The target was a RelE/StbE family mRNA interferase toxin from a type II toxin-antitoxin system of Halomonas, possibly a single domain of it. The site ran along a strand and its neighbouring helices, mixing hydrophobic side chains with charged, mostly basic ones.

Target sequence: MTDQNNSDQTDAAKSQARKIKIDREALKEWRALPDQVRQRFKKKLEEALNNQSPTGKELRGYPGFYRLKMKRPNYRLVYRWLEDGRIAIAVVIVESREKVYEKMKARIANRSDDDA

The starting binder was a 122-residue nanobody (VHH): QVQLVESGGGLVQAGGSLRLSCAASGLAISTYTMGWFRQAPGKEREFVAAISSGGSTNYADSVKGRFTISRDNSKNTQYLQMNSLKPEDTAVYYCAATRVLGTRGPDLYFYWGQGTQVTVSS

The predicted pose of the binder on its target:
């Protein structure tokens, strides 16, 4: 059983947790968001980091990947909850659920952020 | 409720110095990257400096060597020491906070202060 209440962790290790990564492709989409949508995503991401618990729906077939959805307007954000407690934002789009999956698959296949 | 409040702005002669402060409430600055941005009239907000939660600092080329960012976690306050000021430094300076790694983009800073005016006369 993984225990997130590890009191032996240093402050430096805890500082690495609760951080956000965003890759180049997702950054372009983030910058294109209407300000209201961006602010709502910021709030949800901050809640997840403050609670040290992912929020949104975990994607079937992709453990550790979660989706946030906005209703008016209809936007989706997919992120990966990393084992060290960081968030890596993968896709931010207005498009259908299947298009989000297509972009996510392509980007994780080409990503080197965690492999390096 | 997060609040960032800047102080220490004002009018100063070229070549002079000024120290800005940003007091935070509703968040612990020790867990954030803290930043300073500035905006001159008719221009876009631009990155000035940032200090990571681990203490690493990063500066825009235009201020490197003249400005120093620092933080005092016990007072939950960050500072920007501005030396050798030039008229080009005239702007509203904004305190900002984020958990996004390695960013200079204002769109990736999550919390913002209301700004403090710095005016450098020639």

Residues are numbered sequentially along each chain, without an antibody numbering scheme. The nanobody's CDR3 paired with the target strand at I20 and reached across to the helices carrying W30, K42 and E46, while CDR1 and CDR2 added polar contacts. All structures and effects described here are computed predictions, and none has been checked by experiment. Each design was made from the working design, the best so far, and compared with it.

L108->A, in CDR3, gave a large predicted loss. The leucine had rested against target I22, L27 and W30, and with alanine the nanobody could not be placed reliably. A methyl group was probably too small to cover this hydrophobic patch.

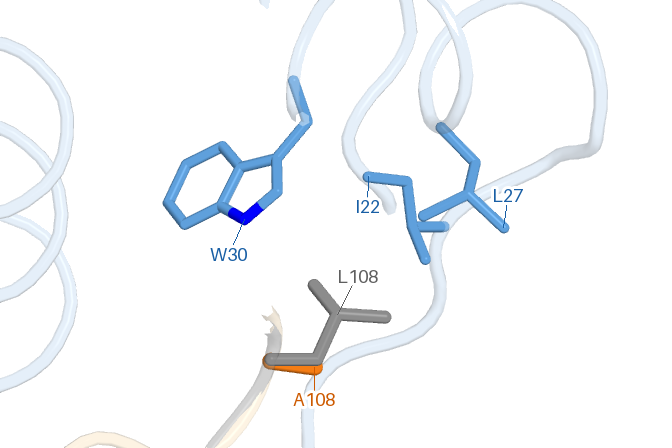
L108->A overlaid on the working design's pose, with the old side chain in gray, the new one in orange and target I22, L27 and W30 in blue. Each close-up shows one of several predicted models, with close polar atoms joined by dashes; only those that persist from model to model count as bonds in the text.

With Y32->W, in CDR1, predicted binding was much weaker. The tyrosine had lain against target E46 and hydrogen-bonded to it, whereas the variant had no dependable binding mode. Tryptophan is bulkier and holds its hydrogen-bond donor in a different place, so it may have been unable to meet the glutamate in the same way.

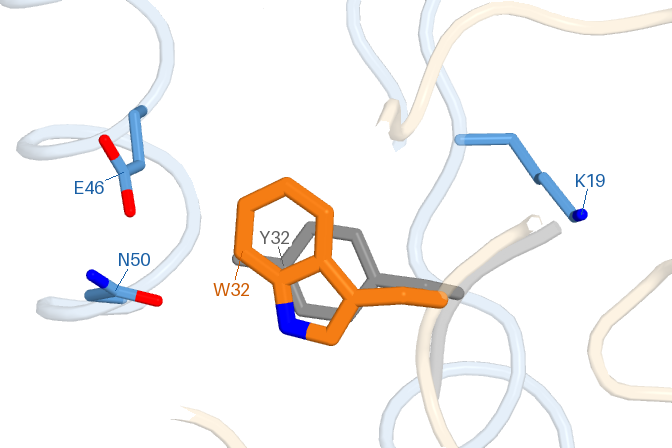
Y32->W beside target K19, E46 and N50.

R99->M, in CDR3, was predicted to be strongly deleterious. The arginine had formed a salt bridge with target E46, hydrogen-bonded to N50 and touched R18 and L49, while its backbone paired with I20. The methionine variant's position was uncertain. Methionine offers a long, flexible chain but no charge or side-chain donors, suggesting that arginine's polar tip mattered.

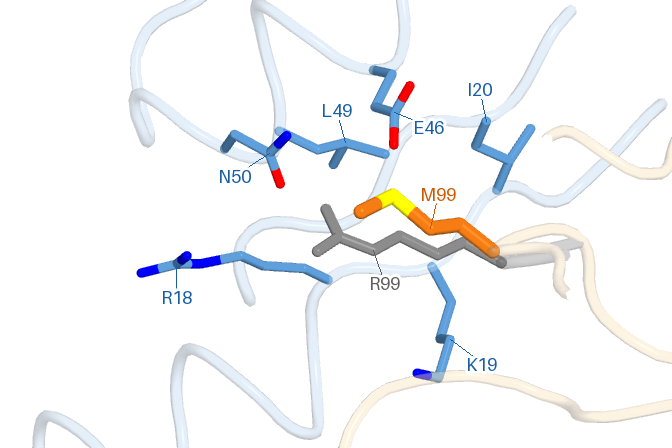
R99->M among target R18, K19, I20, E46, L49 and N50.

The design with S53->D + L101->I was predicted to bind more tightly. In CDR2, the serine's hydrogen bond to target K19 became a salt bridge from aspartate. In CDR3, isoleucine kept the backbone pairing with target I20 and the contact with K19, and also leaned on I20. Elsewhere, binder D107 gained contact with target R38, and binder T31 lost its backbone hydrogen bond to K19. Charge pairing and a strand-friendly, branched side chain could both have helped, but their effects were not separated. This became the working design.

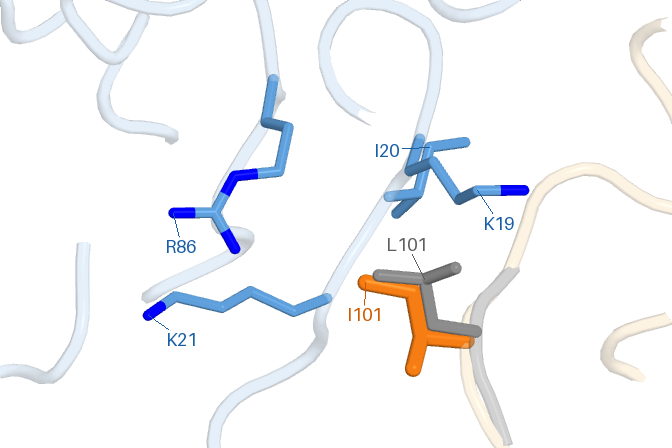
L101->I near target K19, I20, K21 and R86.

T31->D, in CDR1, was predicted to be neutral. The threonine had no persistent contact in the working design, and aspartate formed a salt bridge with target R18. An exposed ion pair may only repay the cost of shedding water from its charges. The change was not kept.

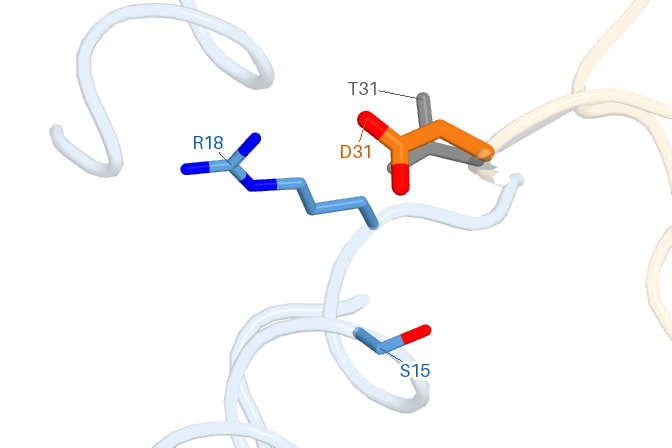
T31->D with target S15 and R18.

R99->K produced a large predicted loss. Lysine preserved the backbone pairing with target I20 and lay against I20 and L49, but lost the salt bridge to E46, the hydrogen bond to N50 and the contact with the like-charged R18. Positive charge alone was apparently insufficient. As with methionine, the likely missing feature was arginine's guanidinium group, which can reach and bond to several partners at once.

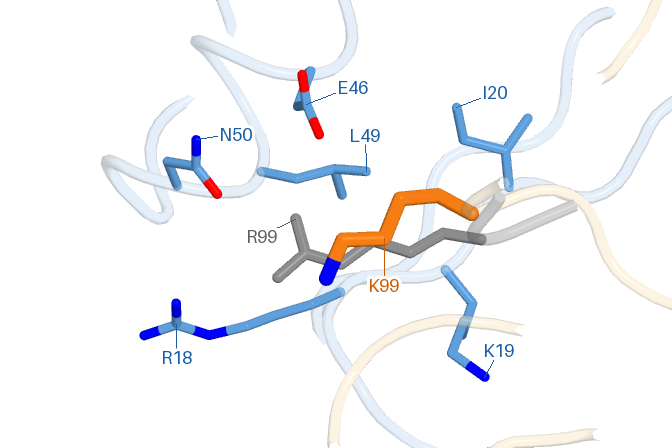
R99->K surrounded by target R18, K19, I20, E46, L49 and N50.

Predicted binding was weaker after Y111->E, in CDR3. The tyrosine had supplied both ring contact and a hydrogen bond to target E46, which the new glutamate only grazed. Putting an acid beside another acid probably added repulsion to the loss of those interactions.

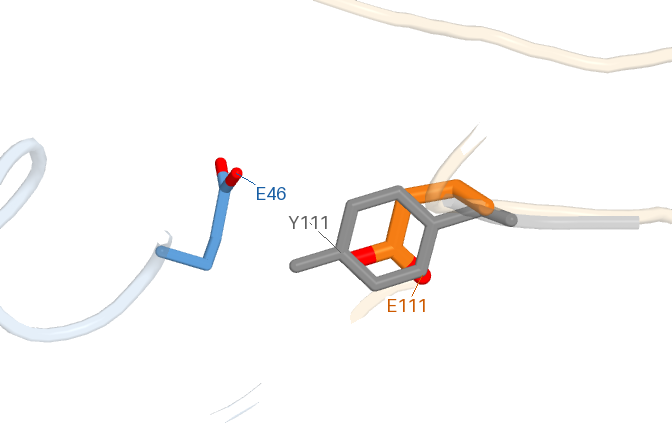
Y111->E next to target E46.

The design with D53->S + I101->S was predicted to bind much more weakly. Position 53 returned from a salt bridge to a hydrogen bond with target K19. Serine at 101 retained the backbone pairing with I20 but no longer covered K19 or I20, although binder V100 gained contact with target I22. Backbone pairing thus survived without preserving predicted affinity. The lost charge and lost hydrophobic bulk may both have contributed.

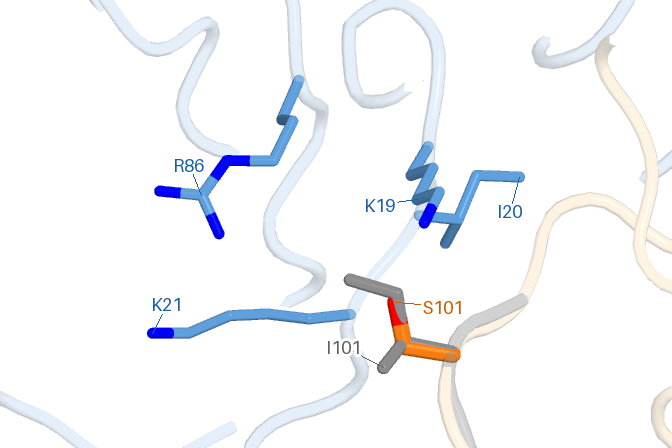
I101->S alongside target K19, I20, K21 and R86.

Y32->F + Y111->T led to a large predicted loss. Both tyrosines had touched and hydrogen-bonded to target E46, and the variant could not be positioned with confidence. Phenylalanine lacks the hydroxyl, while threonine carries one on a much shorter side chain. Poorer bonding to E46 was a plausible cause, though neither change was tested alone.

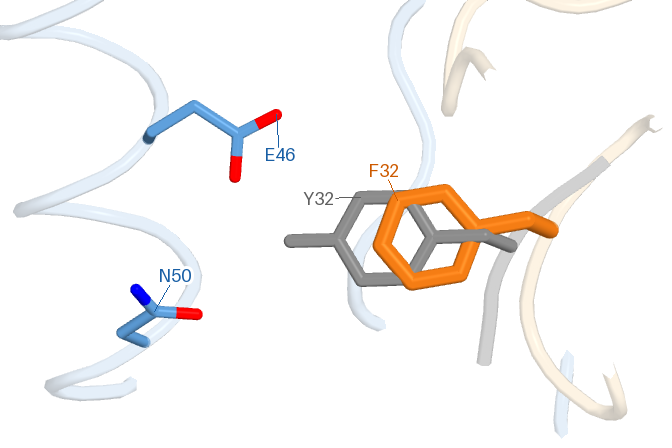
Y32->F near target E46 and N50.

F110->D, in CDR3, was predicted to be highly deleterious. The phenyl ring had sat among target I20, K42, L45 and E46, and no reliable complex emerged with aspartate. A small, charged side chain would be expected to leave this largely nonpolar space unfilled and to repel E46.

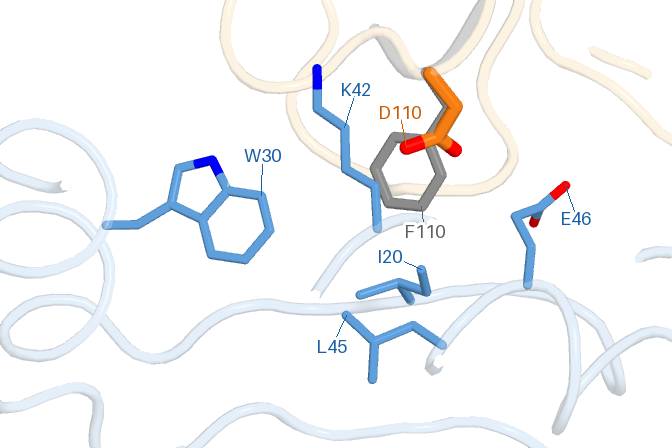
F110->D overlaid on the working design's pose, with target I20, W30, K42, L45 and E46.

With D107->S, in CDR3, the nanobody was predicted to bind more weakly. Serine maintained the backbone hydrogen bonds to target W30 and K42 and the contact with R38, but the salt bridge to target R31 disappeared. This pointed to a useful role for negative charge beside these arginines.

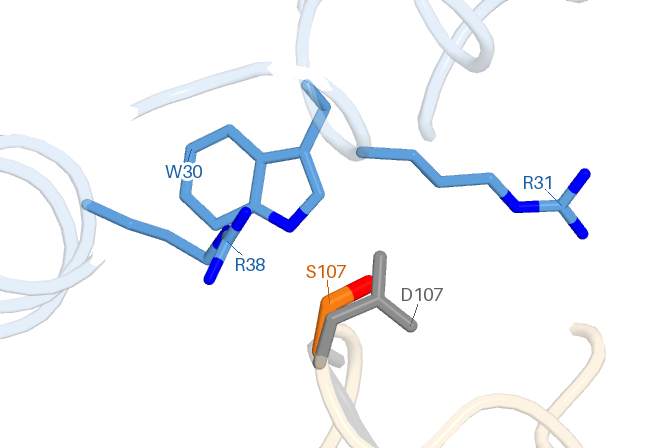
D107->S with target W30, R31 and R38.

For D53->Y + L108->R, predicted binding was far weaker. The changes removed the acid paired with target K19 and put a charge where leucine had met I22, L27 and W30. The variant had no trustworthy placement. Arginine seemed a poor match for that hydrophobic patch, but its effect could not be distinguished from the tyrosine's.

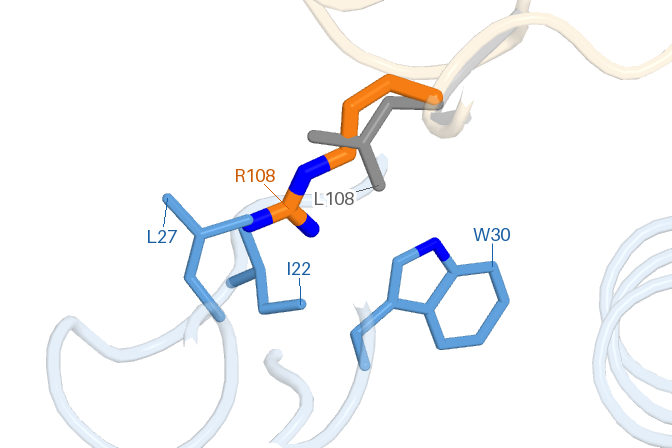
L108->R superimposed on the working design's pose, with target I22, L27 and W30.

R99->K + F110->M brought a large predicted loss. The nanobody left its earlier arrangement around target I20 and E46 for a different one. There, the lysine touched target Y62 and paired through its backbone with target A109, while the methionine met target F65. These contacts evidently did not compensate in the model. Since R99->K alone had already caused a large predicted loss, the design said little about methionine at 110.

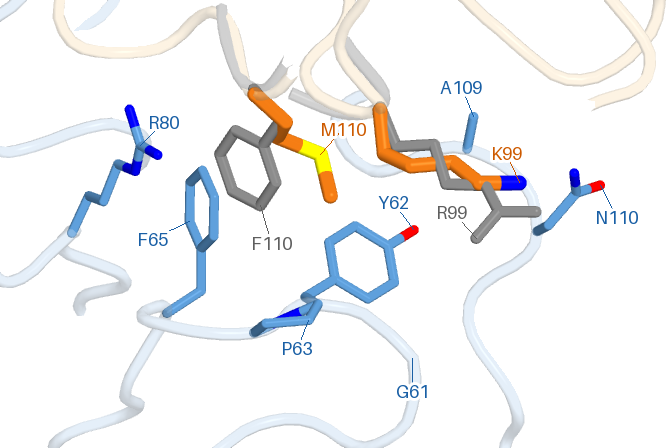
R99->K + F110->M, with the earlier binder overlaid on the variant's pose, near target Y62, F65 and A109.

D107->W was predicted to be deleterious. Tryptophan spread over target L27, W30, R31 and R38 and kept the backbone hydrogen bond to W30, but lost the one to K42 and the salt bridge to R31. Together with the serine result, this suggested that charge was worth more here than added surface.

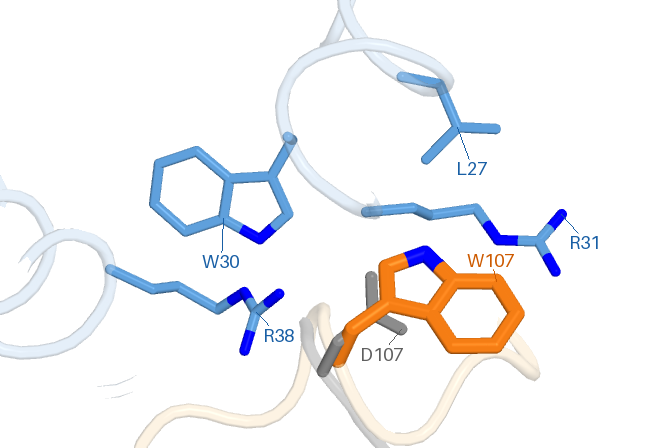
D107->W against target L27, W30, R31 and R38.

The nanobody carrying L108->A + F110->Q was predicted to bind far more weakly. Leucine had covered target I22, L27 and W30, and phenylalanine had contacted I20, K42, L45 and E46. With a small and a polar residue in their places, the binding mode was unresolved. Loss of hydrophobic contact was the likely reason, but L108->A alone had been similarly damaging, so glutamine's share was unknown.

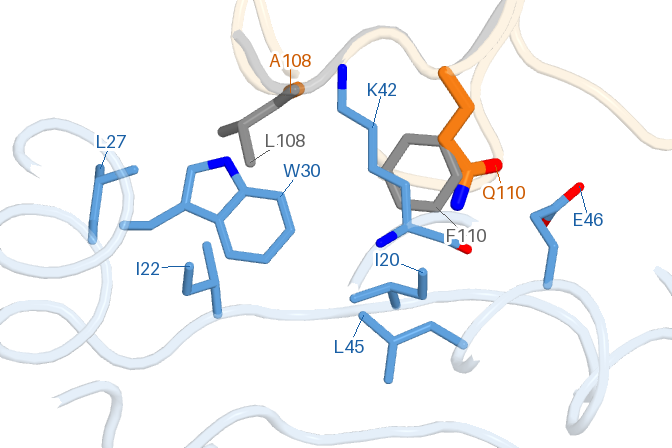
L108->A + F110->Q overlaid on the working design's pose, with target I20, I22, L27, W30, K42, L45 and E46.

G105->E, in CDR3, gave a predicted gain. Glycine had only brushed target R31, whereas glutamate formed a salt bridge with it. Other contacts shifted too: binder T31 regained its backbone hydrogen bond to target K19, binder I101 exchanged side-chain contact with I20 for K21 and I87, and binder R99 drew away from the like-charged target R18. The new ion pair probably helped, perhaps along with these adjustments. The change was kept.

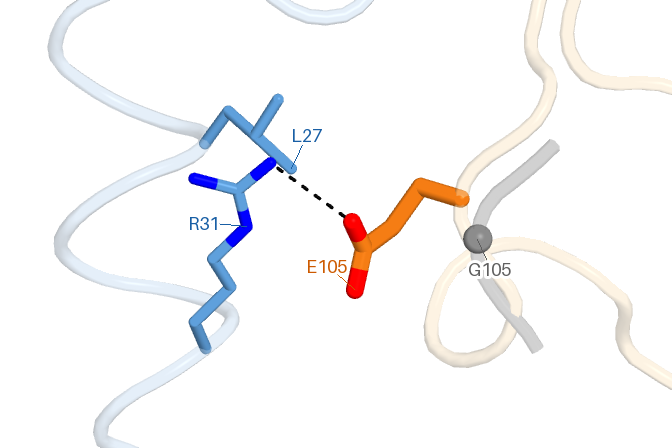
G105->E beside target L27 and R31.

The best design overall carried S53->D + L101->I + G105->E and was predicted to bind much more tightly than the starting nanobody. In its confidently modelled interface, binder D53 formed salt bridges with target K19 and R86 and a hydrogen bond with S15. Binder E105 paired with target R31, and binder D107 now paired with target R38.

Final sequence: QVQLVESGGGLVQAGGSLRLSCAASGLAISTYTMGWFRQAPGKEREFVAAISDGGSTNYADSVKGRFTISRDNSKNTQYLQMNSLKPEDTAVYYCAATRVIGTREPDLYFYWGQGTQVTVSS

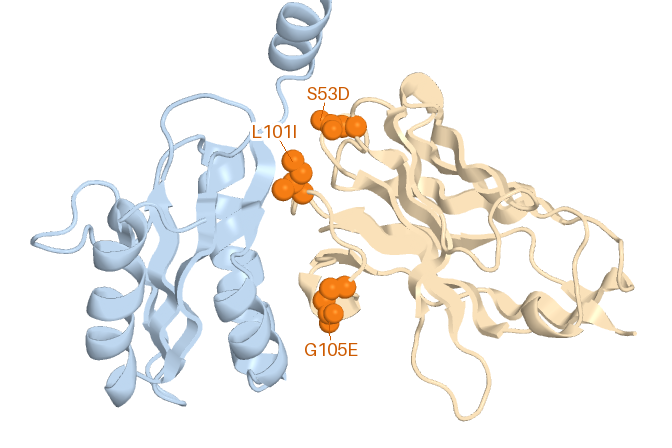
The whole final complex, with the target in pale blue, the binder in pale orange and the side chains that differ from the start as orange spheres.

The predictions favored a binder with a hydrophobic CDR3 centre: leucine at 108 against target I22, L27 and W30, phenylalanine at 110 against I20 and L45, and a branched nonpolar residue at 101, where the backbone paired with the target strand. Target E46 was best served by binder R99, which also reached N50, together with tyrosines at 32 and 111. Around this centre, acids at binder positions 53, 105 and 107 suited the target's lysine and arginines, although an extra salt bridge from position 31 brought no predicted benefit. The changes to avoid, on these predictions, were shrinking or charging the hydrophobic residues, replacing R99 even with lysine, disturbing the tyrosines, placing an acid beside target E46, and trading the charge at binder position 107 for a neutral side chain, small or large.